The starting design is an antibody Fv set against the strands and loops of a bacterial cupin type-2 domain-containing protein.

Target: MIKHLGELRKDTIFGFRGGKGEMQMTHFLEVEKDEFNGKGRLFAKNVLKPGTSIGLHEHVGDSETYVILSGEGLVNDNGNQKLVKPGDVIITRNGEKHSIENTGTFDLEILALILFD

Starting design: VH: EVQLVQSGAEVKKPGSSVKVSCKASGGIFRVYDFSWVRQAPGQGLEWMGVIYIRSGTTNYAQKFQGRVTITADESTSTAYMELSSLRSEDTAVYYCARGSYDPTAEEALAYWGQGTLVTVSS VL: NFMLTQPHSVSESPGKTVTISCTRSSGSLYGNPVQWYQQRPGSAPTTVIYDNNRRPSGVPDRFSGSIDSSSNSASLTISGLKTEDEADYYCQSYDDSLRLYVFGGGTKLTVL

Co-folded model of the target and the binder:
Amino acid sequence: MIKHLGELRKDTIFGFRGGKGEMQMTHFLEVEKDEFNGKGRLFAKNVLKPGTSIGLHEHVGDSETYVILSGEGLVNDNGNQKLVKPGDVIITRNGEKHSIENTGTFDLEILALILFD
Amino acid sequence: EVQLVQSGAEVKKPGSSVKVSCKASGGIFRVYDFSWVRQAPGQGLEWMGVIYIRSGTTNYAQKFQGRVTITADESTSTAYMELSSLRSEDTAVYYCARGSYDPTAEEALAYWGQGTLVTVSS
Amino acid sequence: NFMLTQPHSVSESPGKTVTISCTRSSGSLYGNPVQWYQQRPGSAPTTVIYDNNRRPSGVPDRFSGSIDSSSNSASLTISGLKTEDEADYYCQSYDDSLRLYVFGGGTKLTVL
């Protein structure tokens, strides 16, 4: 199966996870279409404008991986705040919390993948 | 189309137990979380607990800890709630509710069963 | 644990706007988004707002949600009130550290 760019589900989300600002999510796979084969629930590209954030949240029974594609951000990685840049990979496991904020002047682009334990 | 169909109304005596079923259709059963919420006559909604089907993990509200057991049977796509040591104040409508695994609606109880009236009377 | 406090009842005339508040007693609403459920008499609840301000498919845009960090509260606003909006409304939030759902006490909306 091939999905063309114009067929991908897109959402514009305000205050995601209690964060700030507007984020665009482009979904590569959709749970309700059974595209994860029961093994995950998110594979998407998130675009955060400057000052936009994904609020602090916890994972239970799953893990989330961010891959930074472009821009710069400040991650709260389970209580540890770190600056991140393109190529960086952030992994949040069961029972851990994370957030990310675009602290730069350009769009922050992230691949996000949530897999079930 | 998602549907949650619950078992019928029950009349119970104090000190007994009740087990309410919730059969799910539509979607893949093991992907979802199922919560149980009750509503006493004229009262508000009260969350009782959740089961995460894929892991079998449960989490219960403190008020019900030790009296509630939430289980599921993947082969029949059915979730269950059992409440023991029933008292008259346990008279309520009991709802099952399916969480949303849509990453944009993660904490919402997106779909609700029709409710099951449990009456506890001597 | 925390509590969500709602007014017991609100009323307003058809065509007008009403706002229902939901105040969190401890901890912050940030990171713990608020959902709103509508329950008509004799029916199961249905979701009208999730993730603070998002509407499910099929919910009219006259329903809106917001949060206010300074008062640690959420609001459901219904504009252009219709008689069919007469229902009980519940807010709900989540304790992420304990994985617990918490409901507000409910608000009866009367459309007069």
């Amino acid at each position: 199966m091939i999905k063309h760019l114009g067929e991908l589900r897109k959402d514009t989300i305000f205050g995601f996870r209690g964060g700030k600002g507007e984020m665009q999510m482009t979904h590569f796979l959709e749970v309700e279409k059974d595209e994860f084969n029961g093994k995950g629930r998110l594979f998407a590209k998130n675009v955060l404008k400057p000052g936009t954030s994904i609020g602090l949240h916890e994972h239970v029974g799953d893990s989330e991986t961010y891959v930074i594609l472009s821009g710069e951000g400040l991650v709260n990685d389970n209580g540890n705040q770190k600056l991140v840049k393109p190529g960086d990979v952030i992994i949040t496991r069961n029972g851990e919390k994370h957030s990310i904020e675009n602290t730069g002047t350009f769009d922050l682009e992230i691949l996000a993948l949530i897999l079930f334990d | 189309e998602v549907q949650l169909v619950q078992s019928g109304a029950e009349v119970k005596k104090p000190g007994s137990s009740v087990k309410v079923s919730c059969k799910a259709s539509g979607g893949i059963f093991r992907v979802y979380d199922f919560s149980w919420v009750r509503q006493a006559p004229g009262q508000g909604l009260e969350w009782m607990g959740v089961i995460y089907i894929r892991s079998g993990t449960t989490n219960y509200a403190q008020k019900f800890q030790g009296r509630v057991t939430i289980t599921a049977d993947e082969s029949t796509s059915t979730a269950y709630m059992e409440l023991s040591s029933l008292r008259s104040e346990d008279t309520a409508v009991y709802y099952c509710a399916r969480g949303s695994y849509d990453p944009t609606a993660e904490e919402a109880l997106a779909y609700w069963g029709q409710g099951t009236l449990v009456t506890v009377s001597s | 644990n925390f509590m969500l406090t709602q007014p017991h009842s609100v009323s307003e005339s058809p065509g007008k706007t009403v706002t229902i508040s939901c105040t969190r007693s401890s901890g912050s609403l940030y990171g713990n988004p608020v959902q709103w459920y509508q329950q008509r008499p004799g029916s199961a609840p249905t979701t009208v707002i999730y993730d603070n301000n998002r509407r499910p498919s099929g919910v009219p845009d006259r329903f809106s949600g917001s949060i206010d960090s300074s008062s640690n509260s959420a609001s459901l606003t219904i504009s252009g009130l219709k008689t069919e909006d007469e229902a009980d409304y519940y807010c709900q939030s989540y304790d992420d550290s304990l994985r617990l759902y918490v409901f507000g006490g409910g608000t009866k909306l009367t459309v007069l």

All structures here, and all changes in binding, come from prediction and not from measurement. Residues are numbered sequentially along each chain, not by an antibody scheme, and the binder's are marked VH or VL.

CDR-H3 supplies much of the contact, pairing charges with target R9, R17, E32 and R41 and resting against target I13, V31, L42 and F116. CDR-H1 and CDR-H2 also reach target F116, while CDR-L2 forms a salt bridge with target D11. Each design is compared with the best so far, called the reference, which at first is the starting design.

Q: VH D102, in CDR-H3, forms a salt bridge with target R9. What does D to S at position 102 do?

A: It is expected to hurt, so the reference stays. The design cannot be placed on the target with confidence, leaving the serine's contacts unknown. A short, neutral side chain probably cannot replace the charge pairing with arginine.

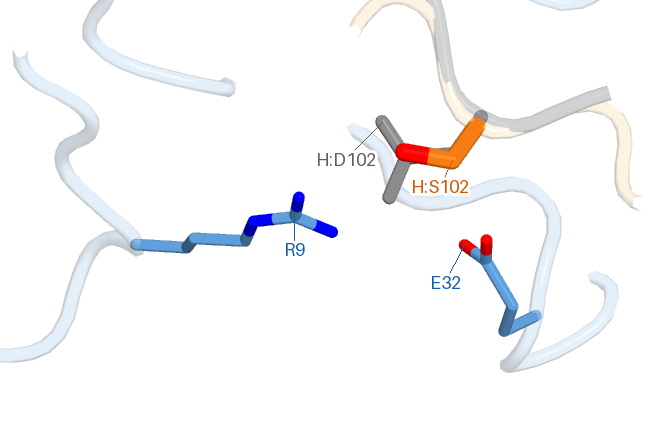
D to S at VH position 102, with the old side chain in gray, the new one in orange, and target R9 and E32 in blue. Throughout, dashed lines are the polar contacts of just the one model drawn; some don't hold up in repeat predictions, and the text doesn't count them.

Q: Next door, VH P103 rests on target L42. How does P to V at position 103 fare?

A: This mutation is expected to help, and the design becomes the reference. Valine keeps target L42 and adds F16 and M25, suggesting that its branched side chain fills this hydrophobic patch better than the proline ring.

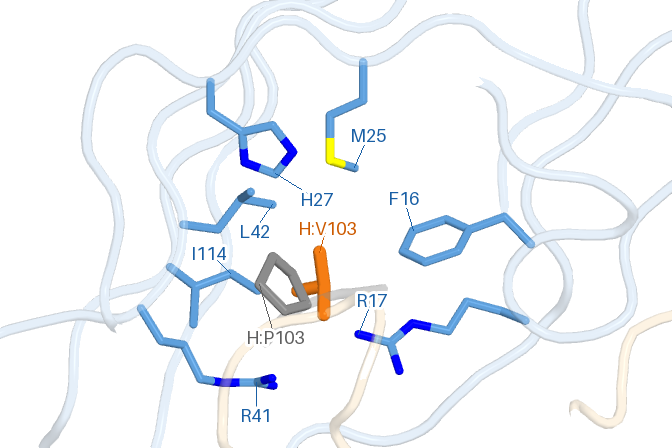
P to V at VH position 103, among target residues including F16, M25 and L42.

Q: In the reference, VH R54 of CDR-H2 hydrogen-bonds to the backbone of target G61 and D117 and lies against F116. What follows from R to F at position 54?

A: The mutation is expected to hurt badly and is dropped. No reliable structure of the complex emerges. Phenylalanine is hydrophobic, but its side chain cannot donate hydrogen bonds, so losing arginine's links to the backbone is a likely cause.

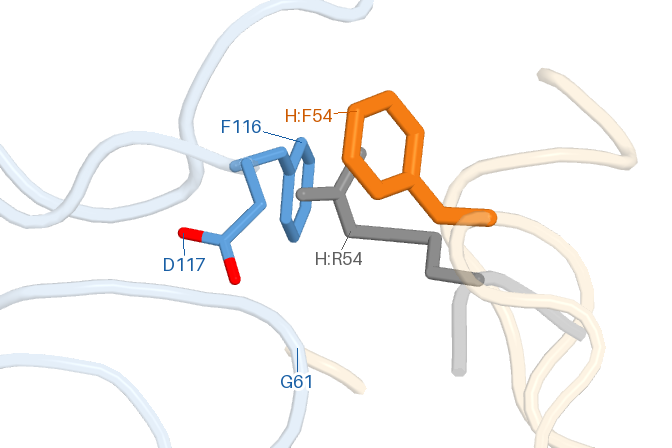
R to F at VH position 54, with target G61, F116 and D117.

Q: VL N53, in CDR-L2, has no lasting contact with the target. What about N to Y at position 53?

A: Tyrosine is expected to help and is carried forward. It only grazes target F14, while VL Y30 gains a hydrogen bond to the backbone of target G19. The benefit may come from how VL settles as a whole, since the ring's own contact explains little.

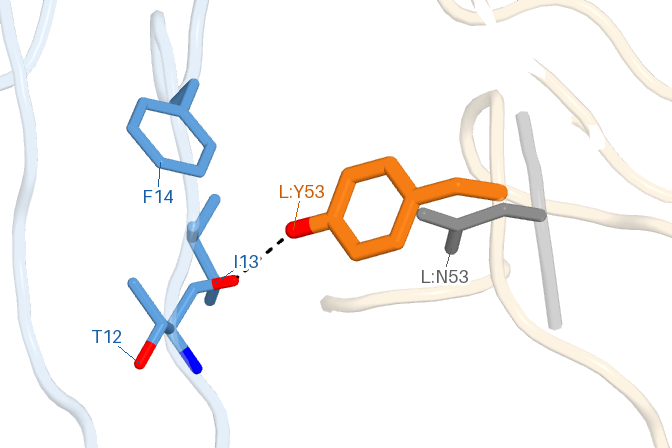
N to Y at VL position 53, beside target T12, I13 and F14.

Q: VH I53, in CDR-H2, makes no consistent contact with the target. What is the effect of I to L at position 53?

A: Predicted binding is about the same, and the reference stands. Leucine does not engage the target either, which may be why the swap is tolerated. Elsewhere, VH Y101 picks up target V31 without evident benefit.

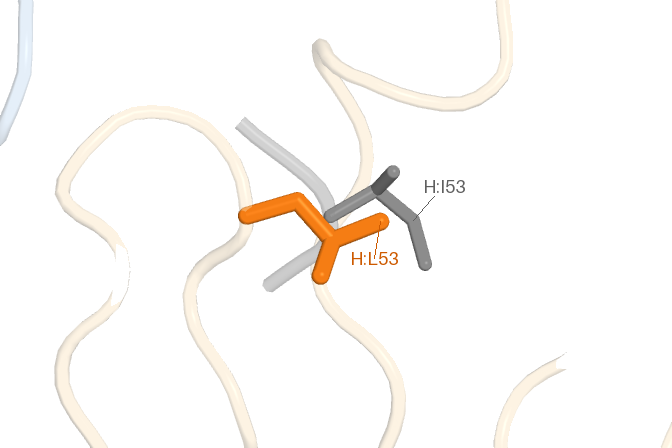
I to L at VH position 53, with no target residue near enough to draw.

Q: VH Y101, in CDR-H3, lies against target R41 and F116. What happens with Y to L at position 101?

A: This is expected to help greatly, giving a new reference. Leucine packs against target V31 and F116, and a compact aliphatic side chain may fit there better than a large ring with a polar tip.

Other contacts shift too. VH R30 gains a hydrogen bond to the backbone of target D117 and VH Y52 meets target V60, although VH R54 comes near the like charge of target R41. VH I28 and VH V31 leave target N37 and G38, respectively, and VH R98 loses its salt bridge with target E32. This mixed exchange does not readily explain so large a gain.

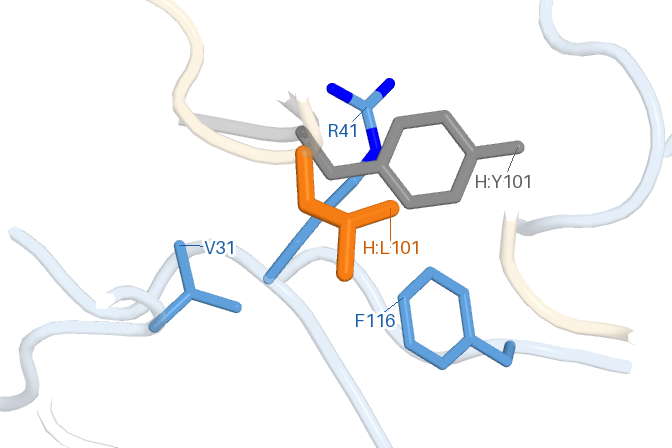
Y to L at VH position 101, with target V31, R41 and F116.

Q: VH V31, in CDR-H1, also touches target F116. How does V to I at position 31 compare?

A: It is expected to make little difference, so valine stays. Isoleucine meets the same ring, and its extra carbon apparently finds nothing more to cover.

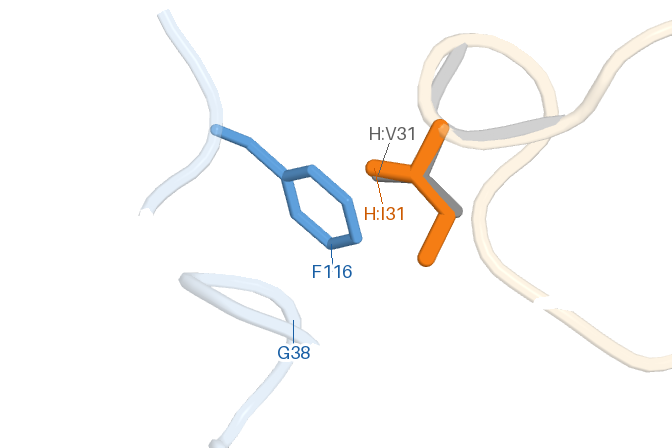
V to I at VH position 31, near target G38 and F116.

Q: VH S55, in CDR-H2, brushes target V60, G61 and N94. What does S to L at position 55 do?

A: The mutation is expected to help and joins the reference. Leucine sits against target V60, plausibly turning a glancing contact into useful hydrophobic packing.

The surrounding contacts also switch back. VH I28, V31 and R98 regain target N37, G38 and E32, respectively, while VH R30 and Y52 let go of target D117 and V60. VH R54 is no longer close to target R41, which may contribute.

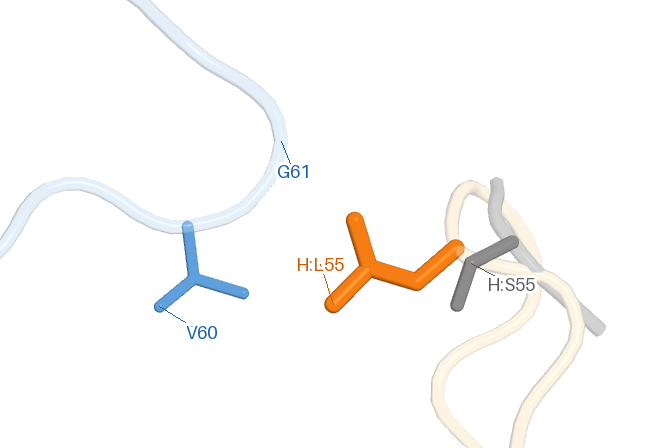
S to L at VH position 55, near target V60 and G61, with the old binder laid onto the new pose.

Q: VH V103 now contacts target F16, M25 and L42. What comes of restoring the original residue, V to P at position 103?

A: Going back is expected to hurt, and valine is kept. Proline reaches only target L42, supporting the idea that covering the wider patch matters in this reference too.

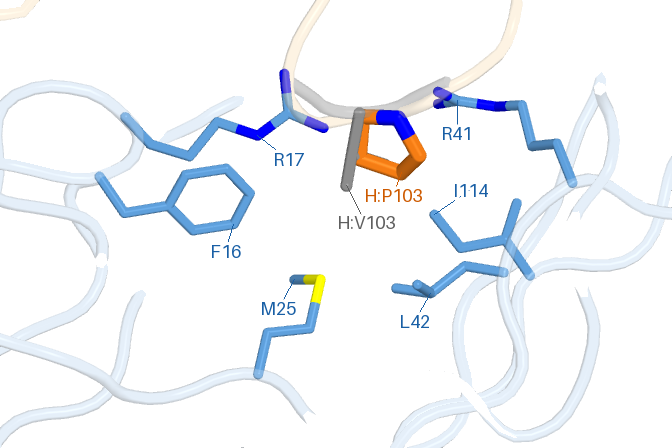
V to P at VH position 103, facing target residues including F16, M25 and L42.

Q: VL Y53 now packs against target F14 and hydrogen-bonds to the backbone of T12. How does the reversal, Y to N at position 53, turn out?

A: Little change in binding is expected, and the reference keeps tyrosine. Asparagine holds neither contact. The earlier advantage of tyrosine may depend on the rest of the interface, but the contacts do not explain the difference.

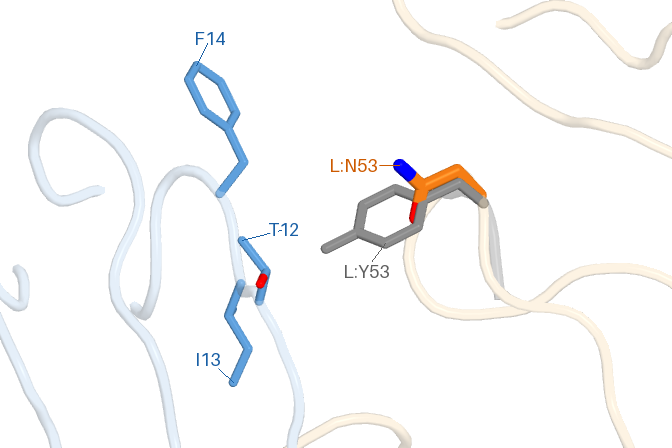
Y to N at VL position 53, beside target T12, I13 and F14.

Q: VL R54, in CDR-L2, packs and forms a salt bridge with target D11, and hydrogen-bonds to the backbone of T12. What about R to S at position 54?

A: It is expected neither to help nor to hurt, and is not adopted. Serine has no persistent contact with the target. The arginine's interactions may be worth little overall, as often happens when water competes for polar groups.

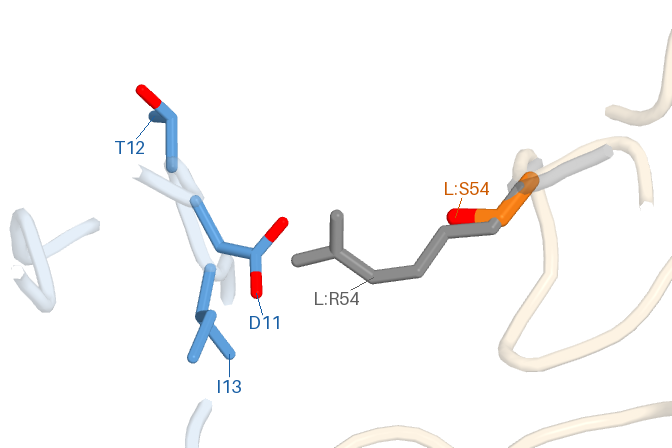
R to S at VL position 54, with target D11, T12 and I13.

Q: Back in CDR-H3, VH V103 sits against target F16, M25 and L42. What is the result of V to T at position 103?

A: Threonine is expected to hurt, so valine remains. The new side chain keeps target F16 and L42 but loses M25. It has nearly valine's shape, with a hydroxyl in place of a methyl, so the patch appears to prefer a fully nonpolar partner.

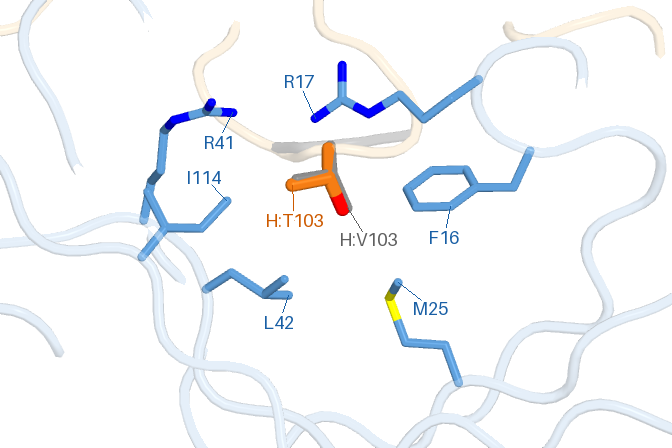
V to T at VH position 103, among target residues including F16, M25 and L42.

Q: VL Y30, in CDR-L1, lies on target G15 and hydrogen-bonds to the backbone of G19. How does Y to R at position 30 fare?

A: Binding is expected to stay roughly level, leaving the reference unchanged. Arginine instead rests on target G18 and bonds to its backbone. This glycine-rich loop seems to accept one backbone partner about as well as the other.

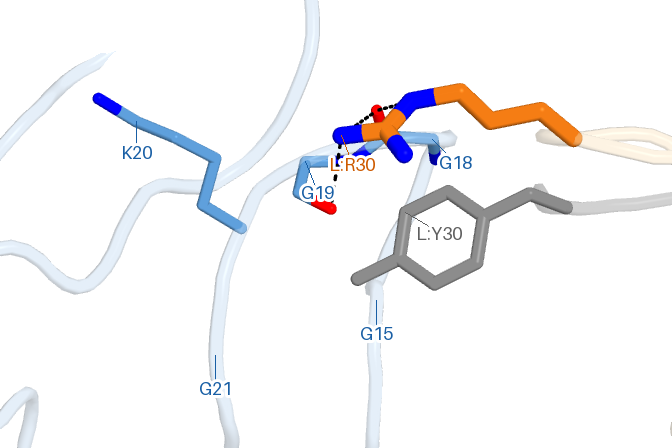
Y to R at VL position 30, along target G15, G18, G19, K20 and G21.

Q: VH G27, in CDR-H1, makes only faint contact with target D34. What does G to S at position 27 do?

A: The predicted effect is negligible, and glycine stays. Serine likewise just skims target D34, so the added hydroxyl seems to find no useful partner.

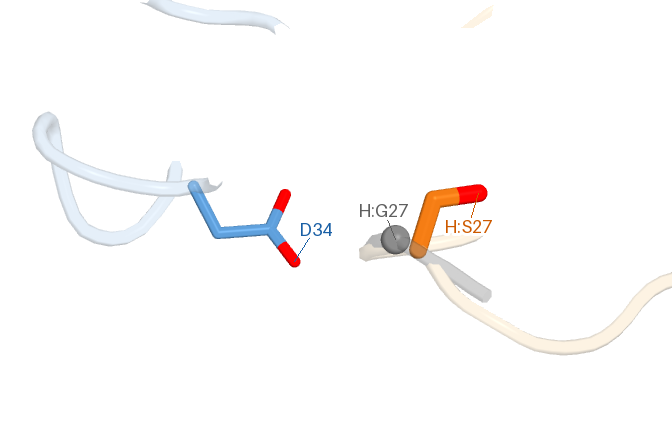
G to S at VH position 27, near target D34.

Q: VL R54 still pairs with target D11 and bonds to the backbone of T12. What happens with R to Y at position 54?

A: This design is expected to bind about as well as the reference, which is retained. Tyrosine keeps a hydrogen bond to the backbone of target T12 but gives up D11. Together with the serine design, this suggests that the salt bridge is dispensable.

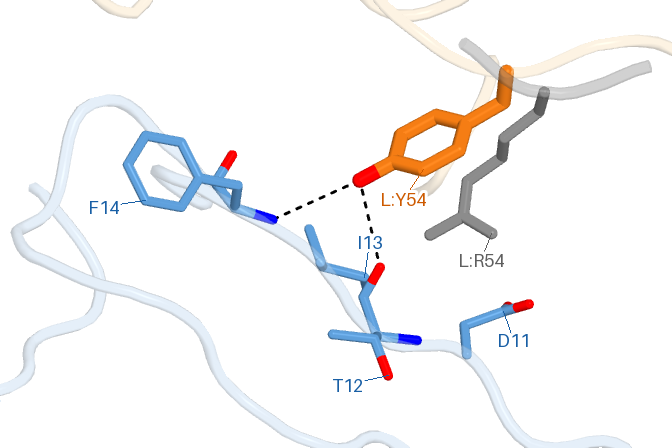
R to Y at VL position 54, with target D11, T12, I13 and F14.

The best design overall carries S to L at position 55, Y to L at position 101 and P to V at position 103 in VH, plus N to Y at position 53 in VL. It is predicted to bind far better than the starting design, and its interface is modelled with confidence.

Final design: VH: EVQLVQSGAEVKKPGSSVKVSCKASGGIFRVYDFSWVRQAPGQGLEWMGVIYIRLGTTNYAQKFQGRVTITADESTSTAYMELSSLRSEDTAVYYCARGSLDVTAEEALAYWGQGTLVTVSS VL: NFMLTQPHSVSESPGKTVTISCTRSSGSLYGNPVQWYQQRPGSAPTTVIYDNYRRPSGVPDRFSGSIDSSSNSASLTISGLKTEDEADYYCQSYDDSLRLYVFGGGTKLTVL

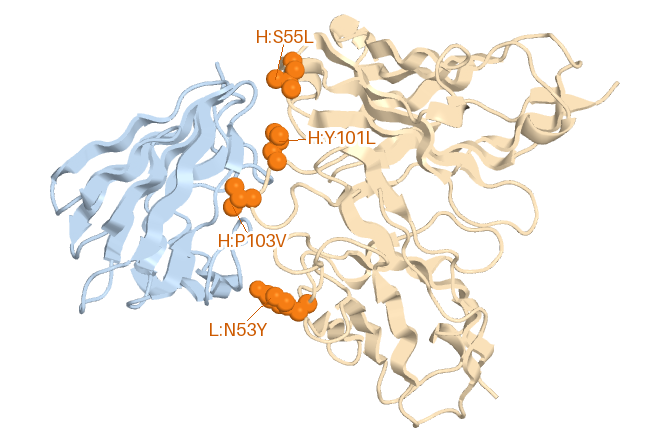
The whole final complex, with the target in pale blue, the binder in pale orange, and side chains that differ from the start as orange spheres.

Against this target, the predictions favor aliphatic side chains on the hydrophobic patches: leucine at VH 101 against target V31, R41 and F116, valine at VH 103 against target F16, M25 and L42, and leucine at VH 55 against target V60. They also favor keeping aspartate at VH 102 for target R9, and arginine at VH 54 for the target's G61 backbone and F116 ring. The final design has further salt bridges, from VH R98 to target E32 and from VH E106 to target R17 and R41, but no mutation tests those residues directly.

VL 30, VL 54, VH 27, VH 31 and VH 53 tolerate the substitutions tried, and tyrosine at VL 53 is helpful in one setting and neutral in another. The choices the predictions disfavor are proline or polar threonine at VH 103, bulky tyrosine at VH 101, uncharged serine at VH 102 and phenylalanine at VH 54.